The target is a CHAD domain-containing protein from the Pseudomonas syringae group, possibly a single domain of the full protein. Its binding site is a mostly helical surface, where aromatic and other nonpolar side chains lie among polar ones. All structures and binding outcomes described here were computed, and none was measured.

Target sequence: MQQRQGMLRGLRKTIEKRMDKQWSKLRVAIAEPGHDRHDLRLLIKRVRYAAEAYPELSHQPKNMQARLKAAQGELGDWHDHLQWLAQAAEQPDLAPCIAGWQIGIVRAERKAEASLKRLAKACF

Starting design, an 85-residue minibinder: MTSEEFRAAVDRIWRFFAHGLRGHSAHALREGLEALEALRRRVASSSSSWLSEEFATGADRRRFIRALERKIARVRRRLAEVERR

Predicted complex (target, then binder):
């Protein structure tokens, strides 16, 4: 009984250390000007998945999950626009969408920046 | 129709035409034709806020409708060929 509790406490500490490390990476990346947006999306995803898998071990502020979800969604929308514009460059049938999608990517980038600022405030 | 539904429909059209029309059965051609005509009708209907996210101008929208009409004509011709045997 005590040996099993000791093993569970050791595993718990290991998971907590990994979650803290992922948080530190995200915090640094958000603060870094010009950090690659694709990498930010992946870091946010990792932090979200860890917190969802181990909710009792997560020490997040109460609105942090909502901010992570919003930032991930806005970065995803920006990424999707990049892919749609790349597809349109290869398909003449999609040329009529290019101008609208170029406006959309600027809007998506602004929304992503706003979401990252809100997330950064929660991290500090 | 949401912007996400529009882009999914566009992607499906790309896949339908990716290897030409000769590899499609009559059933697949009819399904593709129905999808193309549904998209054309949705794009041609006026007064949707999602349309301003996909097309910067009405002229761009009209050019896209004309491109769809050309694709529809191609599928109809192919379907007629397949059904004639």

In the starting model, F6, R7, V10 and W14 on the binder's first helix rested against the target's C97, W84, L94 and Q91, respectively. The binder's E54, in helix 3, hydrogen-bonded to the target's W101, and the following loop and helix 4 covered the target's D93, P96, C97 and A99. Each variant was built from, and compared with, the best design so far, called the parent.

## Variant 1: positions 53, 55 and 60

The first variant combined E to D at position 53, F to A at position 55 and D to N at position 60. The modelled interface deteriorated sharply, and no reliable binding pose emerged. In the parent, the loop residue F55 had covered the target's P96 and C97, D60 had leaned on P96, and E53 had only grazed G100 and W101. Losing the phenyl ring may have been costly, but the three effects could not be separated.

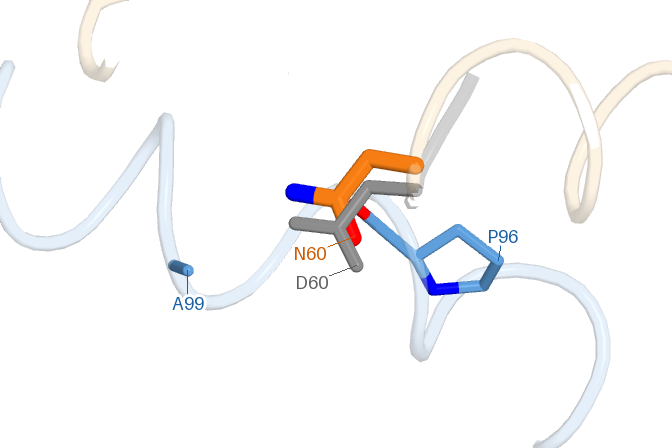
D to N at position 60 near P96 and A99, with the variant laid onto the parent's pose, the old side chain gray, the new one orange and target residues blue. In every panel, a dashed line is a polar contact in that particular model; only those that persist from model to model count as bonds in the text.

## Variant 2: positions 7, 10 and 14

With R to M at position 7, V to L at position 10 and W to H at position 14, the modelled interface deteriorated. These helix 1 positions had met the target's W84, L94 and Q91. The variant could not be placed with confidence, leaving no new contacts to explain the result, and the starting design remained the parent.

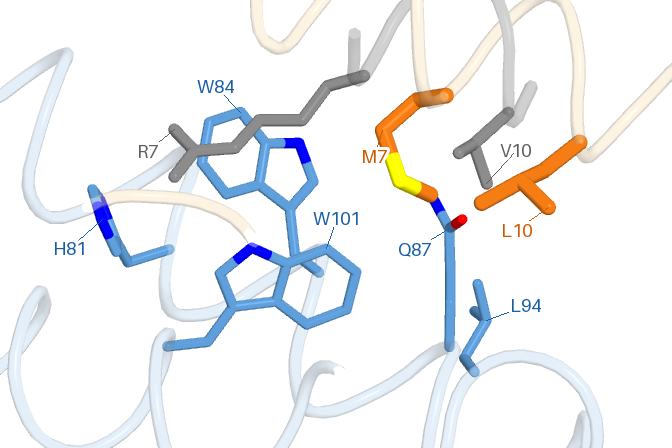
R to M at position 7 and V to L at position 10, with the target's H81, W84, Q87, L94 and W101.

## Variant 3: positions 54, 63 and 67

E to H at position 54, R to A at position 63 and A to I at position 67 together improved the modelled interface. Histidine kept the hydrogen bond to the target's W101 and also packed against W84, as suits a ring that is both flat and polar. On helix 4, A63 still touched the target's P96, while I67 reached D93 and P96, where alanine had only brushed D93. The extra packing plausibly helped, though no single change could take the credit. All three were carried forward.

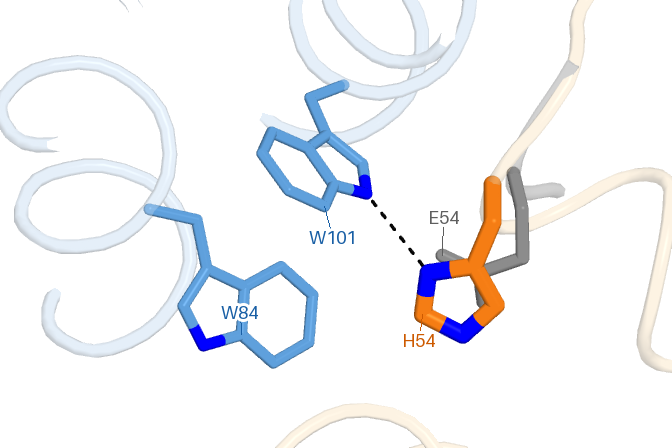
E to H at position 54, beside the target's W84 and W101.

## Variant 4: position 63

The modelled interface deteriorated with A to G at position 63. Alanine's methyl group had rested on the target's P96, and glycine hardly reached it. Glycine also tends to destabilize helices, so both lost packing and a looser helix 4 may have contributed. Alanine stayed.

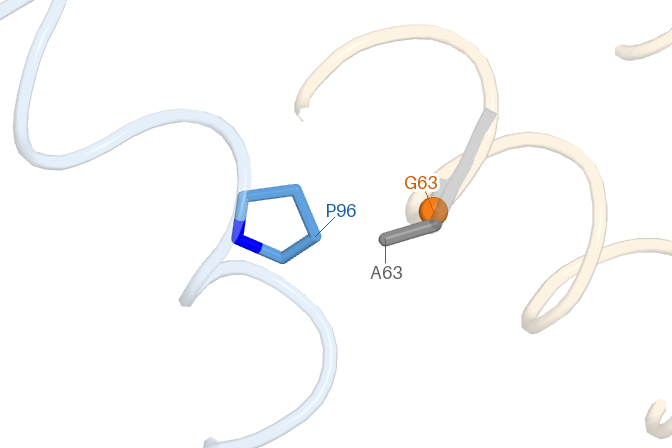
A to G at position 63, next to the target's P96.

## Variant 5: position 60

Changing D to S at position 60 made the modelled interface deteriorate severely. The parent's aspartate, in helix 4, had lain against the target's P96, whereas the serine variant had no dependable pose. That modest contact did not explain so large a loss, and the change was dropped.

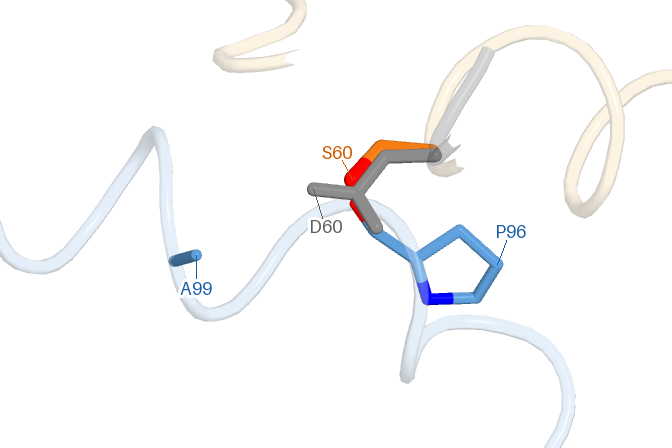
D to S at position 60 near the target's P96 and A99, with the variant laid onto the parent's pose.

## Variant 6: position 60

Next came D to M at position 60, and the modelled interface deteriorated just as markedly, again without a trustworthy pose. A nonpolar side chain might seem a natural partner for the target's P96, but the prediction did not favor it. Perhaps aspartate's shape and polar tip helped organize this part of the binder. It was retained.

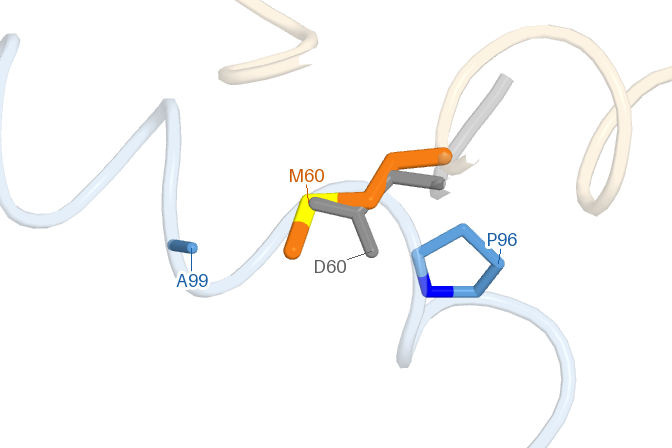
D to M at position 60, with the target's P96 and A99.

## Variant 7: positions 6, 11 and 55

This variant carried F to Y at position 6, D to E at position 11 and F to L at position 55. Its modelled interface deteriorated greatly, and its placement was uncertain. Both of the parent's phenylalanines had contacted the target's C97, with F55 also covering P96, while D11 had scarcely met Q87. Adding a hydroxyl to one ring and removing the other may have disturbed this nonpolar patch, though neither was tested alone. None of the changes was kept.

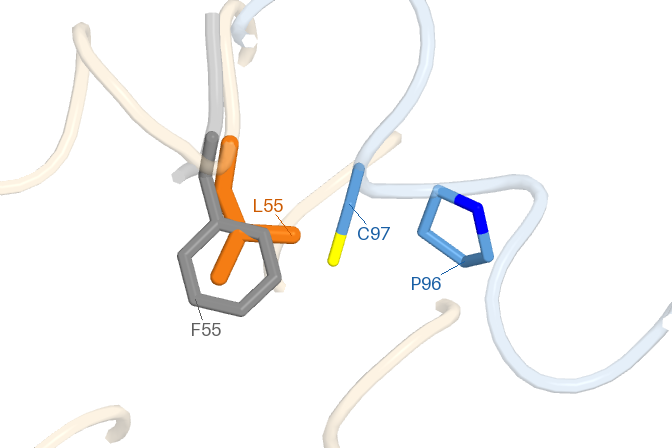
F to L at position 55, beside the target's P96 and C97.

## Variant 8: position 56

A to T at position 56 caused a large deterioration in the modelled interface. Both side chains packed against the target's A99, so no lost contact accounted for it. Threonine branches close to the backbone and may have been awkward in this binder loop. The parent kept its alanine.

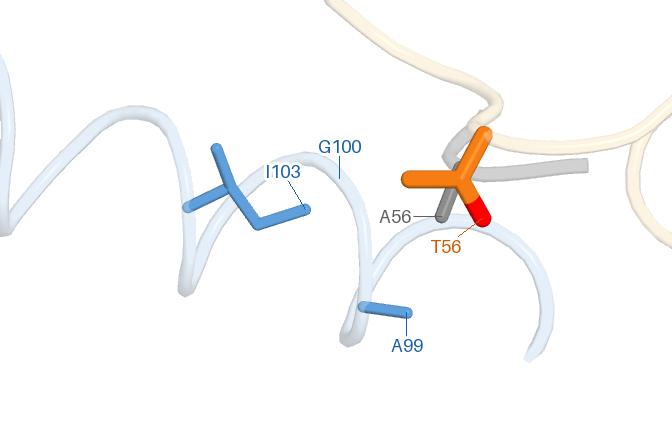
A to T at position 56, with the target's A99, G100 and I103.

## Variant 9: position 7

On its own, R to M at position 7 improved the modelled interface. Arginine had lain against the target's W84 and hydrogen-bonded to Q87. Methionine gave up that bond but touched both W84 and W101, and its flexible, nonpolar chain probably suited the two tryptophans better.

Elsewhere, the binder's S3 gained contact with W84, and its E53 came near the like-charged D77 of the target. The binder's D60 eased away from the target's P96, and F64 from C97. This became the parent, although the same change had been part of the losing variant 2.

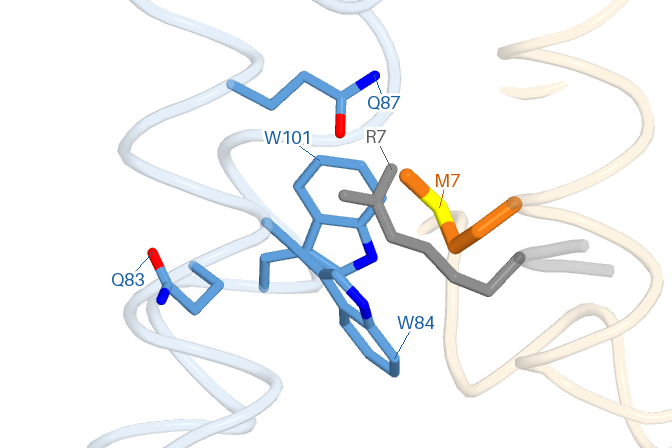
R to M at position 7, among the target's Q83, W84, Q87 and W101.

## Variant 10: positions 14, 28 and 60

W to R at position 14, A to D at position 28 and D to N at position 60 left the modelled interface about the same. Arginine took over tryptophan's contact with the target's Q91, position 28 in helix 2 had no lasting contact either way, and the binder's H54 gained packing against W101. Like the aspartate it replaced, N60 only skimmed P96 and A99. Asparagine was therefore tolerated in this setting, perhaps because it resembles aspartate. The parent was unchanged.

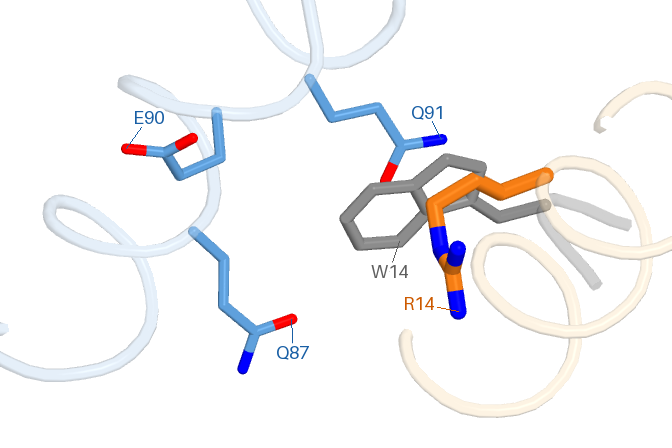
W to R at position 14, with the target's Q87, E90 and Q91.

## Variant 11: positions 14, 55 and 56

The changes here were W to N at position 14, F to L at position 55 and A to V at position 56, and the modelled interface deteriorated steeply. The short asparagine nearly lost touch with the target's Q91. L55 still met P96 and C97, while V56 packed against G100 instead of A99. Valine branches as threonine does, so variant 8 made it a suspect, but any of the three could have contributed. All were discarded.

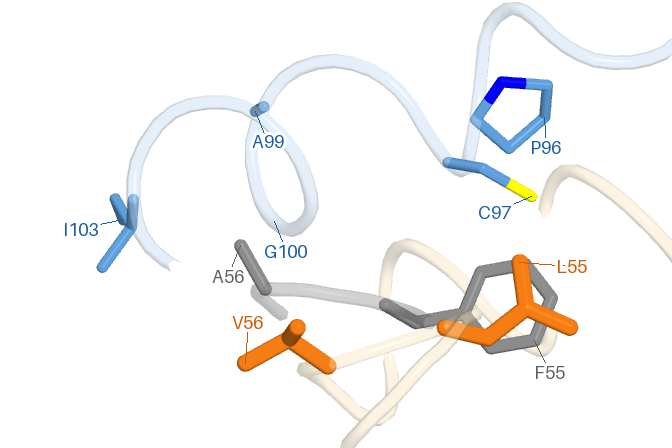
F to L at position 55 and A to V at position 56, with the target's P96, C97, A99, G100 and I103.

## Variant 12: position 54

After H to N at position 54, the modelled interface deteriorated. Asparagine preserved the hydrogen bond to the target's W101 but lost the packing against W84. The variant fell behind even though the binder's E53 no longer sat close to the target's D77. Since glutamate had also offered only the hydrogen bond, histidine's ring appeared to be the advantage, and it stayed.

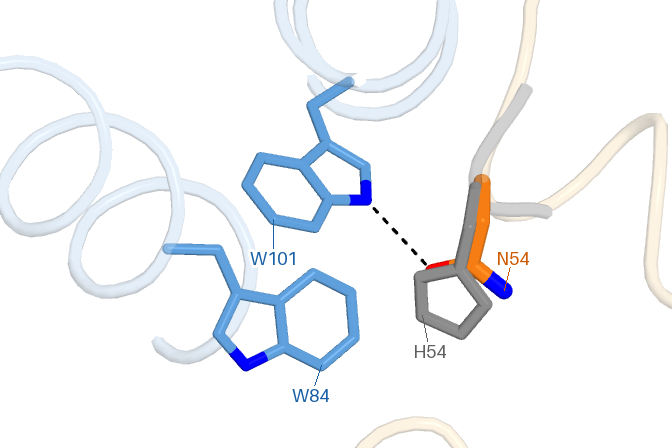
H to N at position 54, beside the target's W84 and W101.

## Variant 13: position 14

The modelled interface improved when W to H at position 14 was made alone. The smaller, more polar ring still rested on the target's Q91, and the binder's nearby D11 gained a hydrogen bond to Q87. Histidine may have fitted this polar edge more comfortably than bulky tryptophan. The change was carried forward, making it the second from variant 2 to help when tried separately on a later parent.

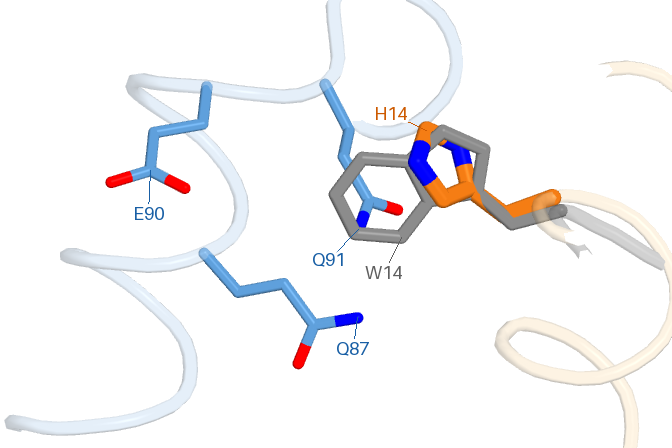
W to H at position 14, with the target's Q87, E90 and Q91.

## Variant 14: position 63

A to M at position 63 made no real difference to the modelled interface. Methionine met the target's P96 as alanine had, and its extra length found no new partner. Alanine remained.

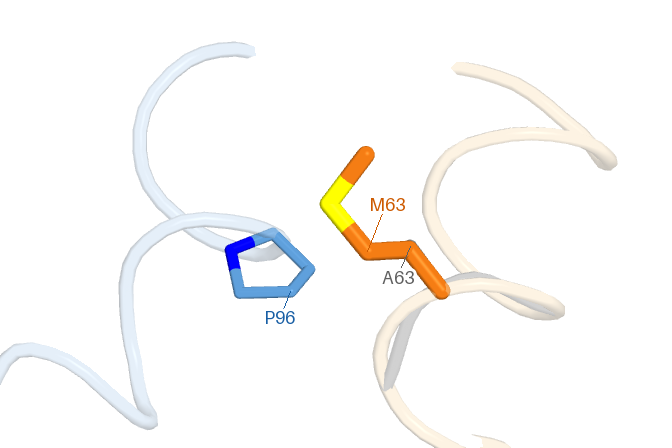
A to M at position 63, next to the target's P96.

## Variant 15: position 63

With A to I at position 63, the modelled interface also held steady. Isoleucine contacted the target's P96, as did the binder's D60 once more, but the variant did not displace the parent. Taken with glycine and methionine, this suggested that a methyl group was enough here.

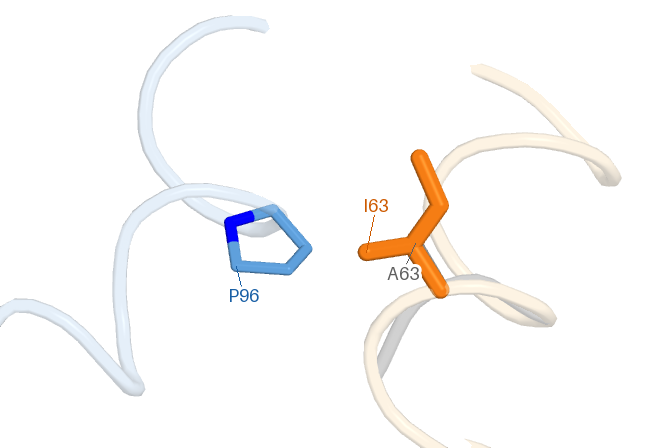
A to I at position 63, next to the target's P96.

## Variant 16: position 53

E to K at position 53 left the modelled interface essentially unchanged. Glutamate, in helix 3, had hydrogen-bonded to the target's H81 and packed against W84. Lysine kept the packing and traded the hydrogen bond for a salt bridge to D77. The two polar interactions may have been of similar value, and glutamate was kept.

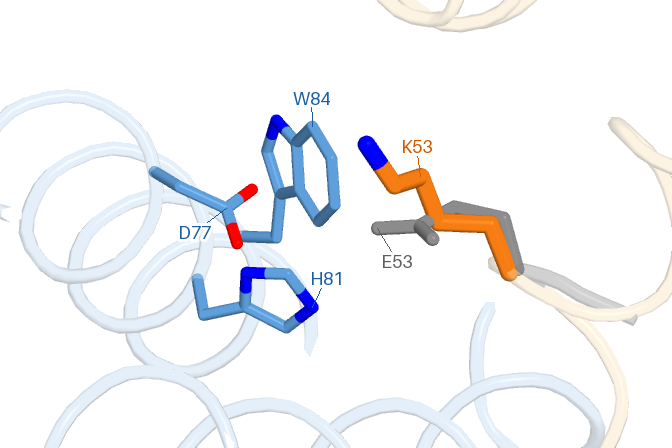
E to K at position 53, with the target's D77, H81 and W84.

## Variant 17: positions 10, 14 and 53

Under V to L at position 10, H to R at position 14 and E to D at position 53, the modelled interface stayed about level. L10 and R14 maintained the contacts with the target's L94 and Q91. The shorter D53 left H81 and W84 and only grazed G100 and W101, and the binder's D11 lost its bond to Q87. Those contacts were either dispensable or offset by another effect. The parent stood.

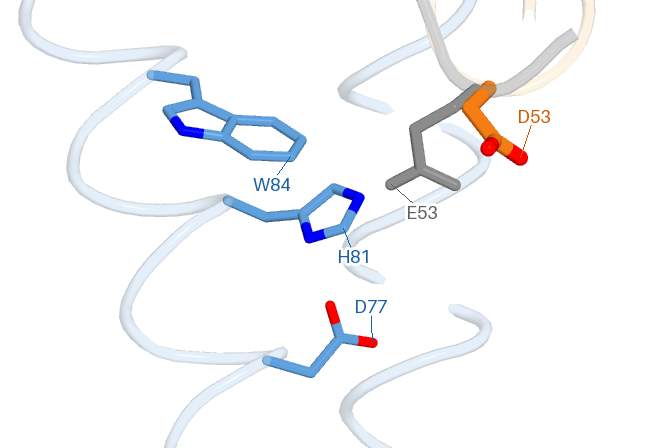
E to D at position 53, with the target's D77, H81 and W84.

## The resulting design

The best design was variant 13, which carried M7, H14, H54, A63 and I67 as its changes from the start. Its modelled interface was greatly improved over the starting design's and was predicted with confidence.

Final sequence: MTSEEFMAAVDRIHRFFAHGLRGHSAHALREGLEALEALRRRVASSSSSWLSEHFATGADRRAFIRILERKIARVRRRLAEVERR

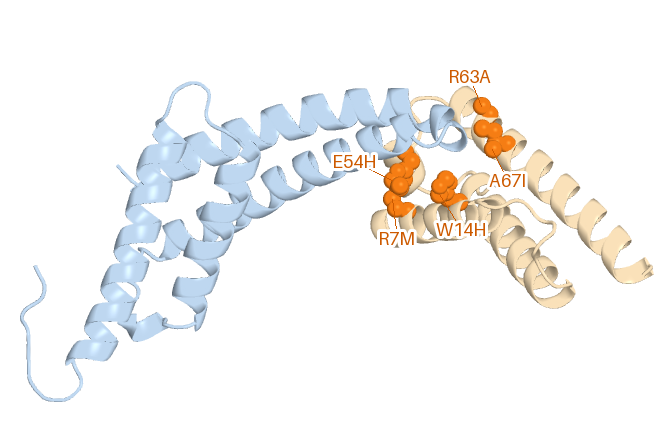
The final complex, with the target pale blue, the binder pale orange and the side chains that differ from the start as orange spheres.

## What this target wants

The predictions favor close packing around the target's W84 and W101. On the binder, that means a flexible nonpolar methionine at position 7, and a histidine at position 54 that can pack against one tryptophan while hydrogen-bonding to the other. At the polar edge by the target's Q91, they favor histidine over tryptophan at position 14.

Around the target's L94, P96 and C97, the favored design presents the nonpolar F6, V10, F55, F64 and I67, with K71 forming a salt bridge to the target's D93. None of these was tested alone, although every variant that replaced F55 was predicted to be much worse. Binder position 63 needs only a small side chain against P96, and position 53 accepts either charge.

The predictions argue against glycine at position 63, asparagine at position 54, and branched residues in place of the loop's A56. At position 60 they favor keeping aspartate and avoiding serine or methionine, with asparagine tolerated in one combination.